# Designing a nanobody against ribosomal protein L30

The target is 50S ribosomal protein L30 from Candidatus Woesearchaeota.

Target sequence: MAKKKEISEELKLLKEKVKDGKAILGTERVLKQLRLGNLDRIFLASNCPSEVKKDLTINAGLVGATLIDLELSNEELGVLCKKNFFITVLGIVKE

Starting nanobody, numbered sequentially rather than by an antibody scheme: QVQLQESGGGLVQAGGSLRLSCTYSGQKDLIAAVGWFRQAPGKERETVATIRLFIDSTQYADAVKGRFTISRDNAKDTVYLEMNSLKPEDTAVYYCASRDVFSSDRRKQNWGQGTQVTVSS

In silico complex, binder last:
């Protein structure tokens, strides 16, 4: 029950933060900011390479960031975010 | 929550055509994909066709390629399965199902109630 409300809010949060320029886009940028402890949560496209997902999972666990798997490909995540490029990994900056 | 309702099933002669409709409602912003599935008596449920709603990418089972077409109408919140050149082997209960953008459990798709398609000789 709480997870369904959290999931609905997660989509709205993702779209809002991208629109406001407060999202980190791209695997290398996200991993860098994640390791610094600057991210609240990260979203992964369904076709995120397994080695990249492993690395992000370890780092998210170490810093307490939330990792969210999407059922969207990197092309679809790009469309969701209204970008002209594919997005494999997206991070939300801590307030 | 996403709710799905199938319609358009019925009895048709071999070689005939039917169009199935799957209307979805509720939290439709959460829908990443819609698919048509079928289950014949004594057989396992199988995928017939799918459509990815963000990019309109479609996929079909080999048994229906060239005969069936999946499409959507965003204004009506509806996905269609246009079935042509129907064969007795297409006789089954047809279901639509949706997959949400955040779902990690593939078995927890949102399912419709199903609509019977019967193809007679």
């Amino acid at each position: 029950m709480a997870k369904k409300k959290e999931i609905s809010e997660e989509l709205k949060l993702l779209k809002e933060k991208v629109k406001d320029g407060k999202a980190i886009l791209g695997t290398e940028r996200v991993l860098k900011q994640l390791r610094l402890g600057n991210l609240d949560r990260i979203f992964l496209a369904s076709n995120c390479p397994s080695e990249v997902k492993k690395d992000l999972t370890i780092n998210a666990g170490l810093v307490g960031a939330t990792l969210i798997d999407l059922e969207l490909s990197n092309e679809e995540l790009g469309v969701l975010c209204k970008k002209n490029f594919f997005i494999t990994v997206l991070g939300i900056v801590k307030e | 929550q996403v709710q799905l309702q199938e319609s358009g099933g019925g009895l048709v002669q071999a070689g005939g055509s039917l169009r199935l409709s799957c209307t979805y409602s509720g939290q439709k912003d959460l829908i990443a994909a819609v698919g048509w599935f079928r289950q014949a008596p004594g057989k396992e449920r199988e995928t017939v066709a799918t459509i990815r709603l963000f990019i309109d990418s479609t996929q079909y089972a080999d048994a229906v390629k060239g005969r069936f077409t999946i499409s959507r109408d965003n204004a009506k919140d509806t996905v269609y399965l246009e079935m042509n050149s129907l064969k007795p082997e297409d006789t089954a209960v047809y279901y639509c199902a949706s997959r949400d953008v955040f779902s990690s459990d593939r078995r927890k798709q949102n399912w419709g109630q199903g609509t019977q398609v019967t193809v007679s000789s």

All structures and outcomes here are computed, not measured, with each effect judged by scoring a predicted interface.

## 1. S104P

Problem. Binder S104, in CDR3, only grazes target E71. What does proline do here?

Solution. Predicted affinity is essentially unchanged, so the starting design remains the reference, the best so far on which each mutant is built. P104 makes no lasting contact, although binder L30 now rests against target S8.

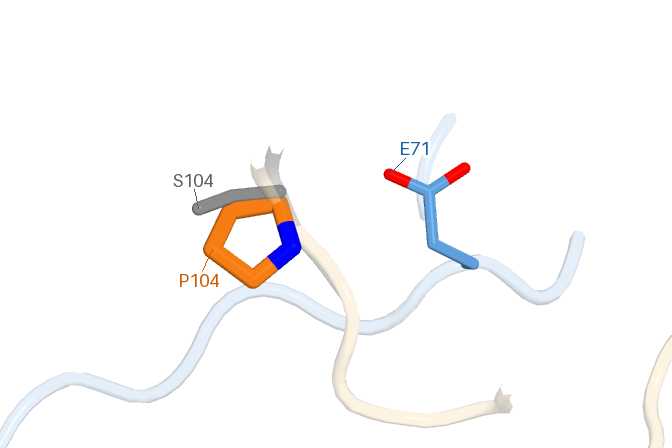
S104P near target E71, with the old side chain gray, the new one orange and target residues blue. Only one of the repeated predictions is pictured each time, with dashes for its possible hydrogen bonds; a bond that most other predictions lack is treated as absent in the text.

## 2. R99G

Problem. Binder R99, in CDR3, lies against target E71 and forms a salt bridge with it. How does glycine compare?

Solution. The swap is a large predicted loss and is dropped. The mutant cannot be placed reliably on the target. Losing the charge pair, and perhaps loosening the loop, is a plausible cause.

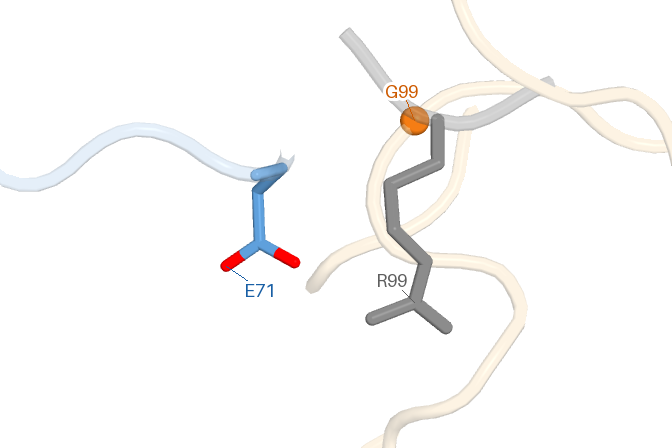
R99G laid onto the earlier design's pose, with target E71.

## 3. F54L

Problem. Binder F54, in CDR2, sits against target L72, E76, V79 and L80. What follows from a swap to leucine?

Solution. Predicted affinity rises, and this mutant becomes the reference. L54 touches the same residues, so the contacts alone do not explain the gain. Leucine may fit this largely hydrophobic, mostly helical patch more comfortably than a rigid ring.

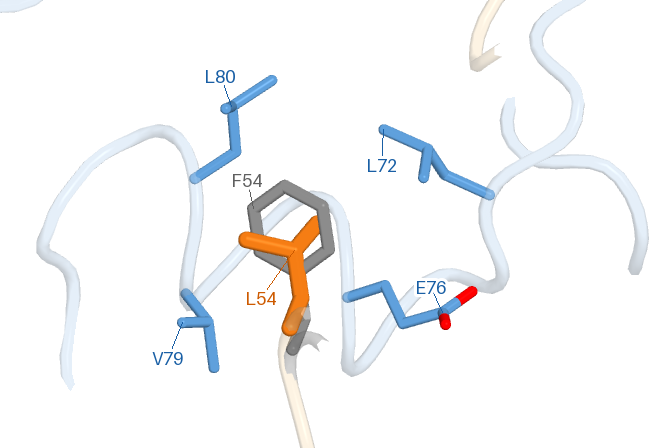
F54L with target L72, E76, V79 and L80.

## 4. R107L

Problem. Binder R107, in CDR3, has no persistent contact with the target. What happens with leucine?

Solution. The score is about level, and the reference stands. L107 finds no partner either, which suggests that this position contributes little to the interface.

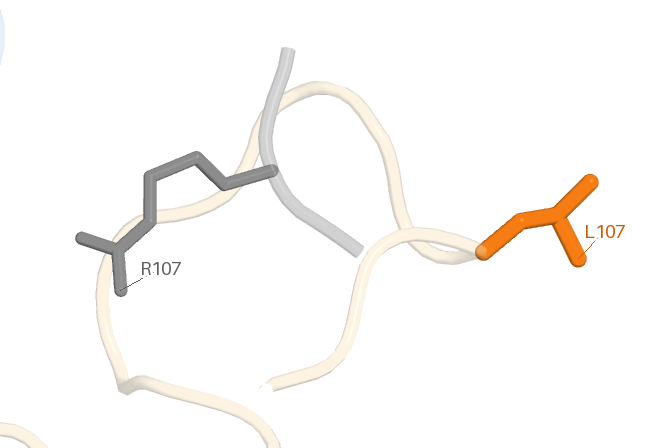
R107L, with the old binder laid onto the new pose and no target residue close enough to draw.

## 5. L54V

Problem. Binder L54 meets target L72, E76, V79 and L80. How does valine fare in its place?

Solution. The swap is expected to reduce affinity, so leucine stays. V54 keeps target E76 and V79 but loses L72 and L80. Elsewhere, binder L30 meets target S8, and binder A32 meets target E71. Valine is probably too short to span the hydrophobic patch.

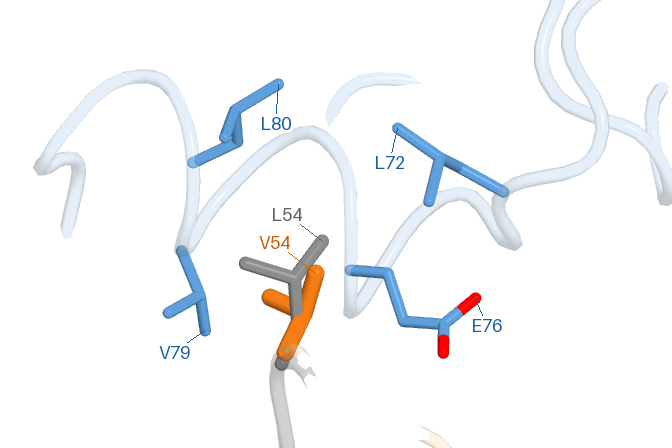
L54V with target L72, E76, V79 and L80.

## 6. I55M

Problem. Binder I55, in CDR2, leans on E75 and E76 in a target helix. What does methionine change?

Solution. This mutant is inferior by the score and is set aside. M55 keeps both contacts and adds target V79, while binder L30 gains target S8. These additions do not account for the loss, but holding a flexible methionine in place may cost more than its reach returns.

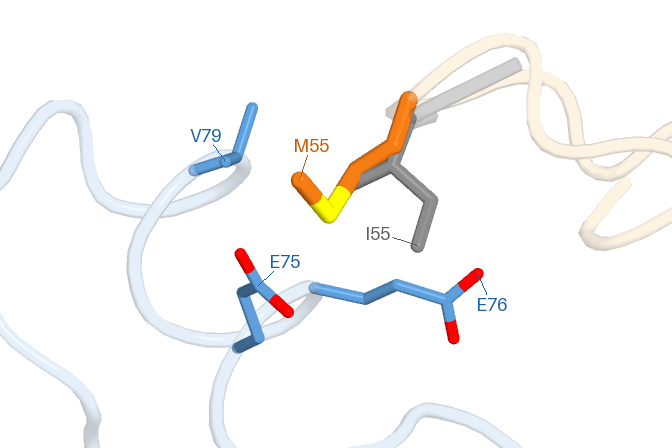
I55M with target E75, E76 and V79.

## 7. R52H

Problem. Binder R52, in CDR2, hydrogen-bonds to the backbone of target E71 and lies along target E76, forming a salt bridge. What is the effect of histidine?

Solution. Predicted affinity falls steeply, and arginine is retained. No dependable model of the complex emerges. Histidine is shorter and mostly uncharged, so it probably cannot link the two target sites.

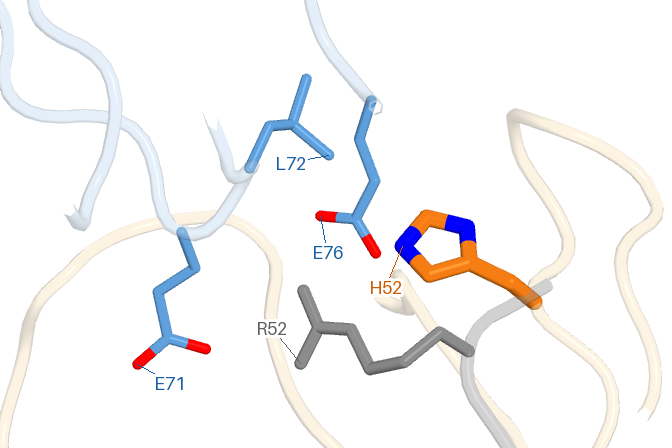
R52H with target E71, L72 and E76.

## 8. R52S

Problem. Binder R52, linking the target's E71 backbone and E76 side chain, now becomes serine. What is the result?

Solution. The swap is predicted to destabilize the complex greatly and is discarded. S52 hydrogen-bonds to target E76 but loses the salt bridge and backbone bond. Binder R99 picks up both, while binder L54 loses target L80. Both swaps at position 52 suggest a need for arginine's length and charge.

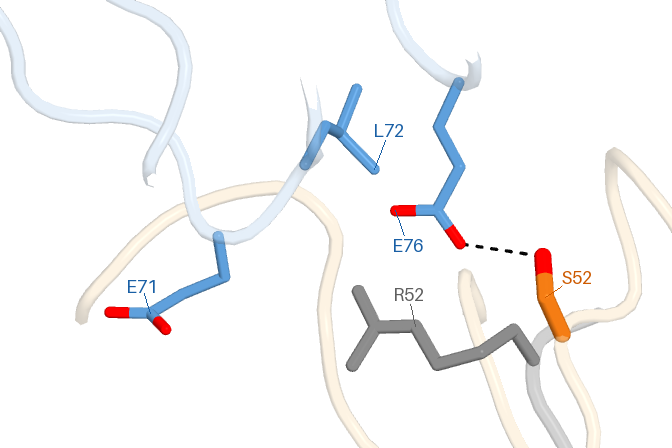
R52S with target E71, L72 and E76.

## 9. F102P

Problem. Binder F102, in CDR3, nestles among target I7, E10, L11, F43, I68 and L70. How does proline perform?

Solution. The predicted loss is large, so the reference holds. P102 reaches only target I7, and binder L54 slips off target L80. Proline likely leaves this mainly hydrophobic pocket unfilled and may also distort the loop.

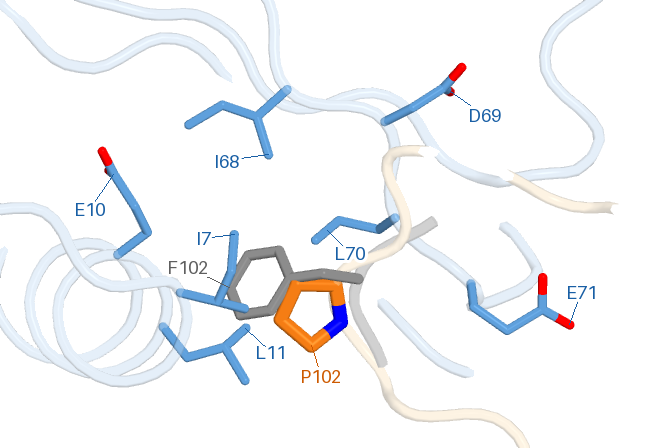
F102P with target I7, E10, L11 and I68 through E71.

## 10. D56G

Problem. Binder D56, in CDR2, makes no regular contact with the target. What does glycine bring?

Solution. Predicted affinity hardly moves, and the swap is not kept. G56 is also unengaged, so the acidic side chain seems to matter little here.

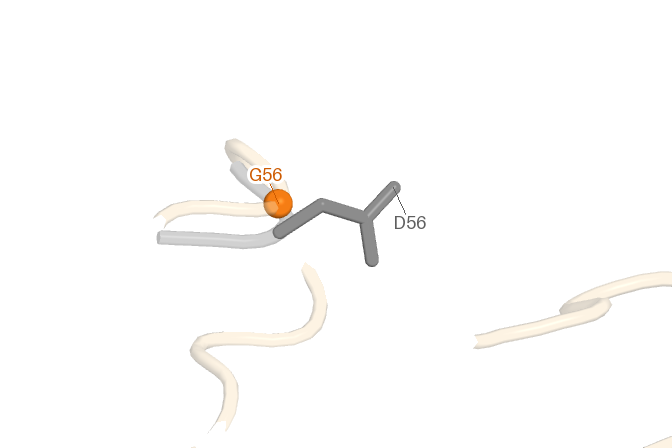
D56G, with no target residue near enough to show.

## 11. D100S

Problem. Binder D100, in CDR3, just brushes target E71. How does serine compare?

Solution. The swap is expected to enhance affinity and joins F54L in the reference. S100 itself still only skims E71. However, binder S103 now touches and hydrogen-bonds to that glutamate, while binder R99 loses its close packing there but keeps the salt bridge. Removing a negative charge beside an acidic target loop probably eases repulsion and lets CDR3 settle.

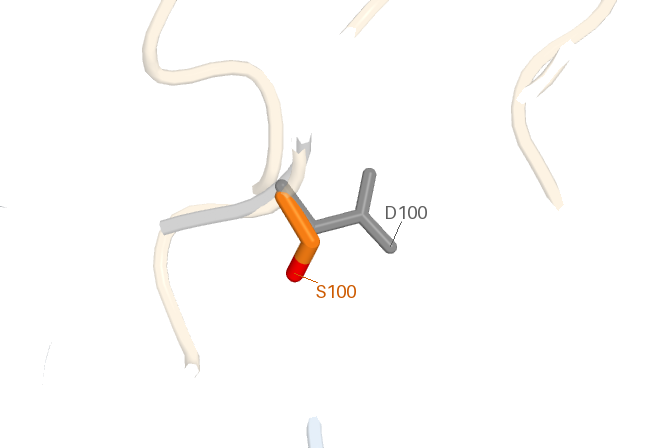
D100S, with no target residue within drawing range.

## 12. K28T

Problem. Binder K28, in CDR1, has no consistent target partner. What happens with threonine?

Solution. There is no clear predicted gain or loss, and lysine stays. T28 also lacks a partner, as expected of a position outside the interface.

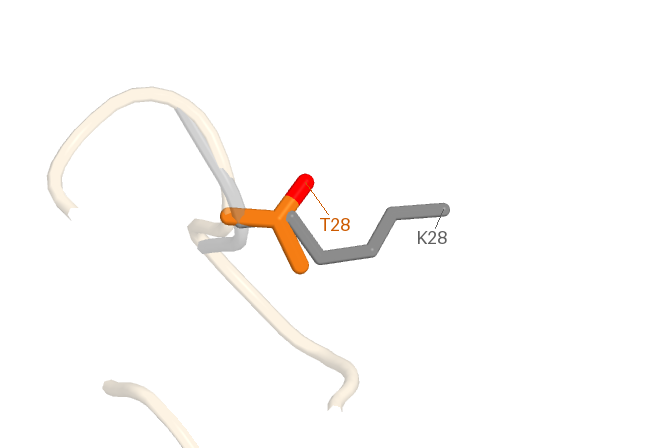
K28T, with no target residue close enough to appear.

## 13. A32K

Problem. Binder A32, in CDR1, lightly touches target E71, L72 and E76. What does lysine do here?

Solution. The mutant is far inferior by the score and is rejected. K32 presses against target E71, forming a salt bridge and a hydrogen bond to its backbone, and binder Q27 hydrogen-bonds to target S8. Meanwhile, binder R99 loses its bridge to E71, and binder L30 leaves target L11. The long side chain probably crowds a tight space and shifts CDR1, outweighing its favorable charge.

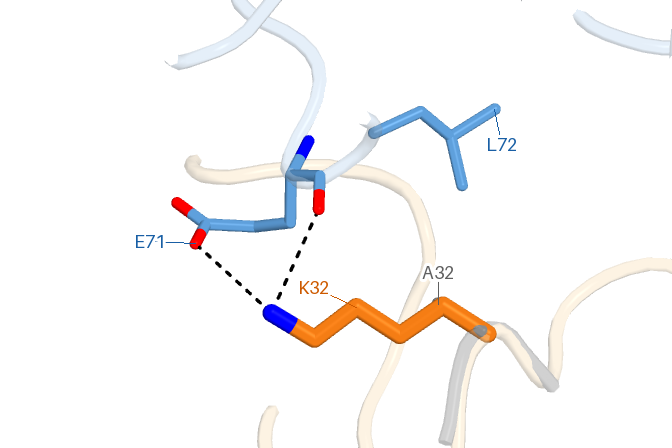
A32K with target E71 and L72.

## 14. S103R

Problem. Binder S103, in CDR3, touches target D69 and E71, hydrogen-bonding to E71 and the D69 backbone. How does arginine fare?

Solution. Predicted affinity holds about steady, so serine remains. R103 still touches both residues and pairs backbones with D69. It takes over the E71 salt bridge from binder R99 but approaches positively charged target K53. Trading one bridge for another near a like charge may leave no net benefit.

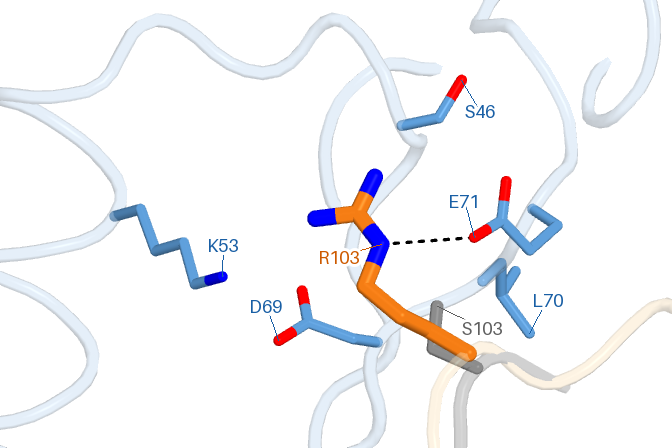
S103R with target S46, K53, D69, L70 and E71.

## 15. S57R

Problem. Binder S57, in CDR2, makes no sustained target contact. What follows from arginine?

Solution. The score is much the same, and the reference is unchanged. R57 forms a salt bridge with target E75, while binder K108 replaces binder R99 in bridging to target E71. The added pair may be too exposed to water to contribute much.

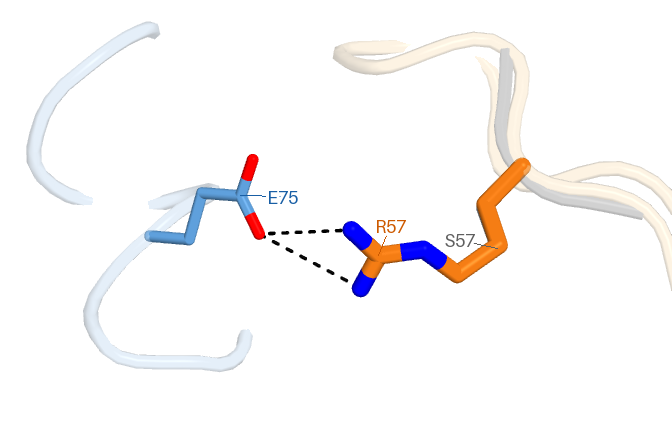
S57R with target E75.

## 16. F102M

Problem. In the current reference, binder F102 contacts target I7, E10, L11, I68 and L70. What is the effect of methionine?

Solution. The swap is predicted to be roughly neutral and is not adopted. M102 preserves all these contacts. Set beside the proline mutant, this suggests that the pocket needs hydrophobic bulk and reach, though not necessarily a ring.

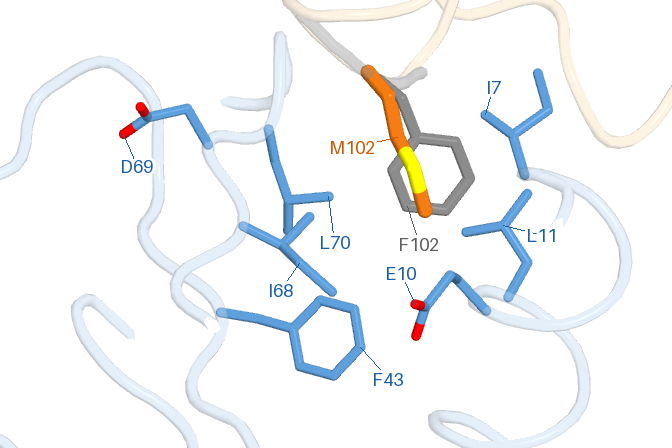
F102M with target I7, E10, L11, F43, I68, D69 and L70.

## 17. D29E

Problem. Binder D29, in CDR1, forms a salt bridge with target K15. What does the longer glutamate change?

Solution. Expected affinity is similar, and aspartate stays. E29 gives up the bridge and rests on target L11 instead, apparently an even exchange.

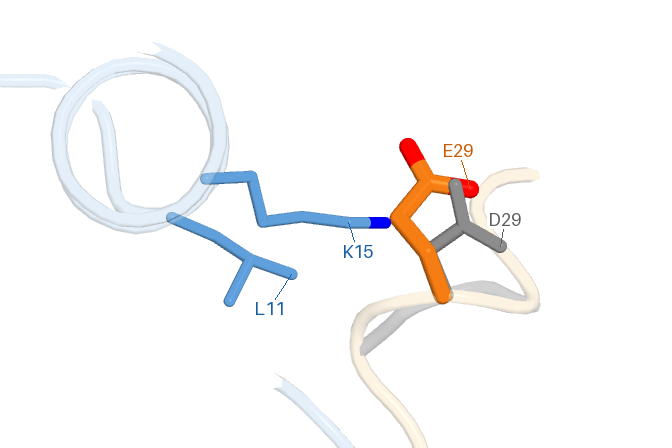
D29E with target L11 and K15.

## What this target wants

The best design carries F54L and D100S. It is superior to the start by the score, and its interface is predicted with confidence.

Final sequence: QVQLQESGGGLVQAGGSLRLSCTYSGQKDLIAAVGWFRQAPGKERETVATIRLLIDSTQYADAVKGRFTISRDNAKDTVYLEMNSLKPEDTAVYYCASRSVFSSDRRKQNWGQGTQVTVSS

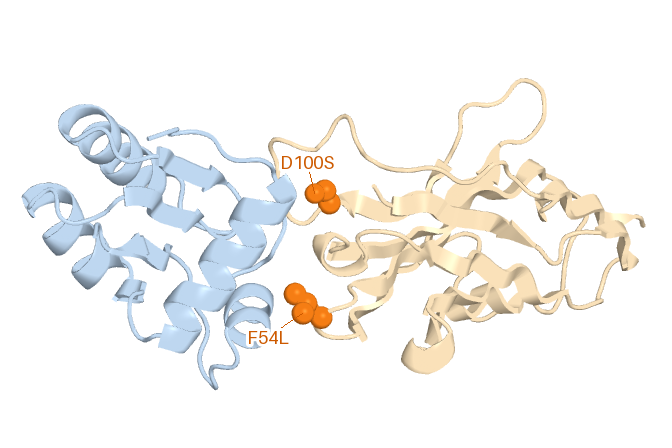
The final complex, with the target pale blue, the binder pale orange and side chains that differ from the start as orange spheres.

The predictions favor a binder that meets the target's acidic E71 and E76 with arginines at positions 52 and 99. Nearby, they prefer neutral serine to aspartate at binder position 100, and small alanine to lysine at 32. Binder V101 and S103 pair their backbones with target E71 and D69, respectively, and binder R106 adds a salt bridge to E71.

Hydrophobic patches flank this charged center. Against target L72, V79 and L80, leucine scores best of the residues tried at binder position 54, with isoleucine preferred to methionine at 55. The pocket around target I7, L11, I68 and L70 favors a large nonpolar side chain at binder position 102, either phenylalanine or methionine.

The predictions argue against removing the arginine at binder position 52 or 99, shortening 54 to valine, putting proline at 102 or crowding 32. Extra contacts and new salt bridges do not by themselves raise predicted affinity.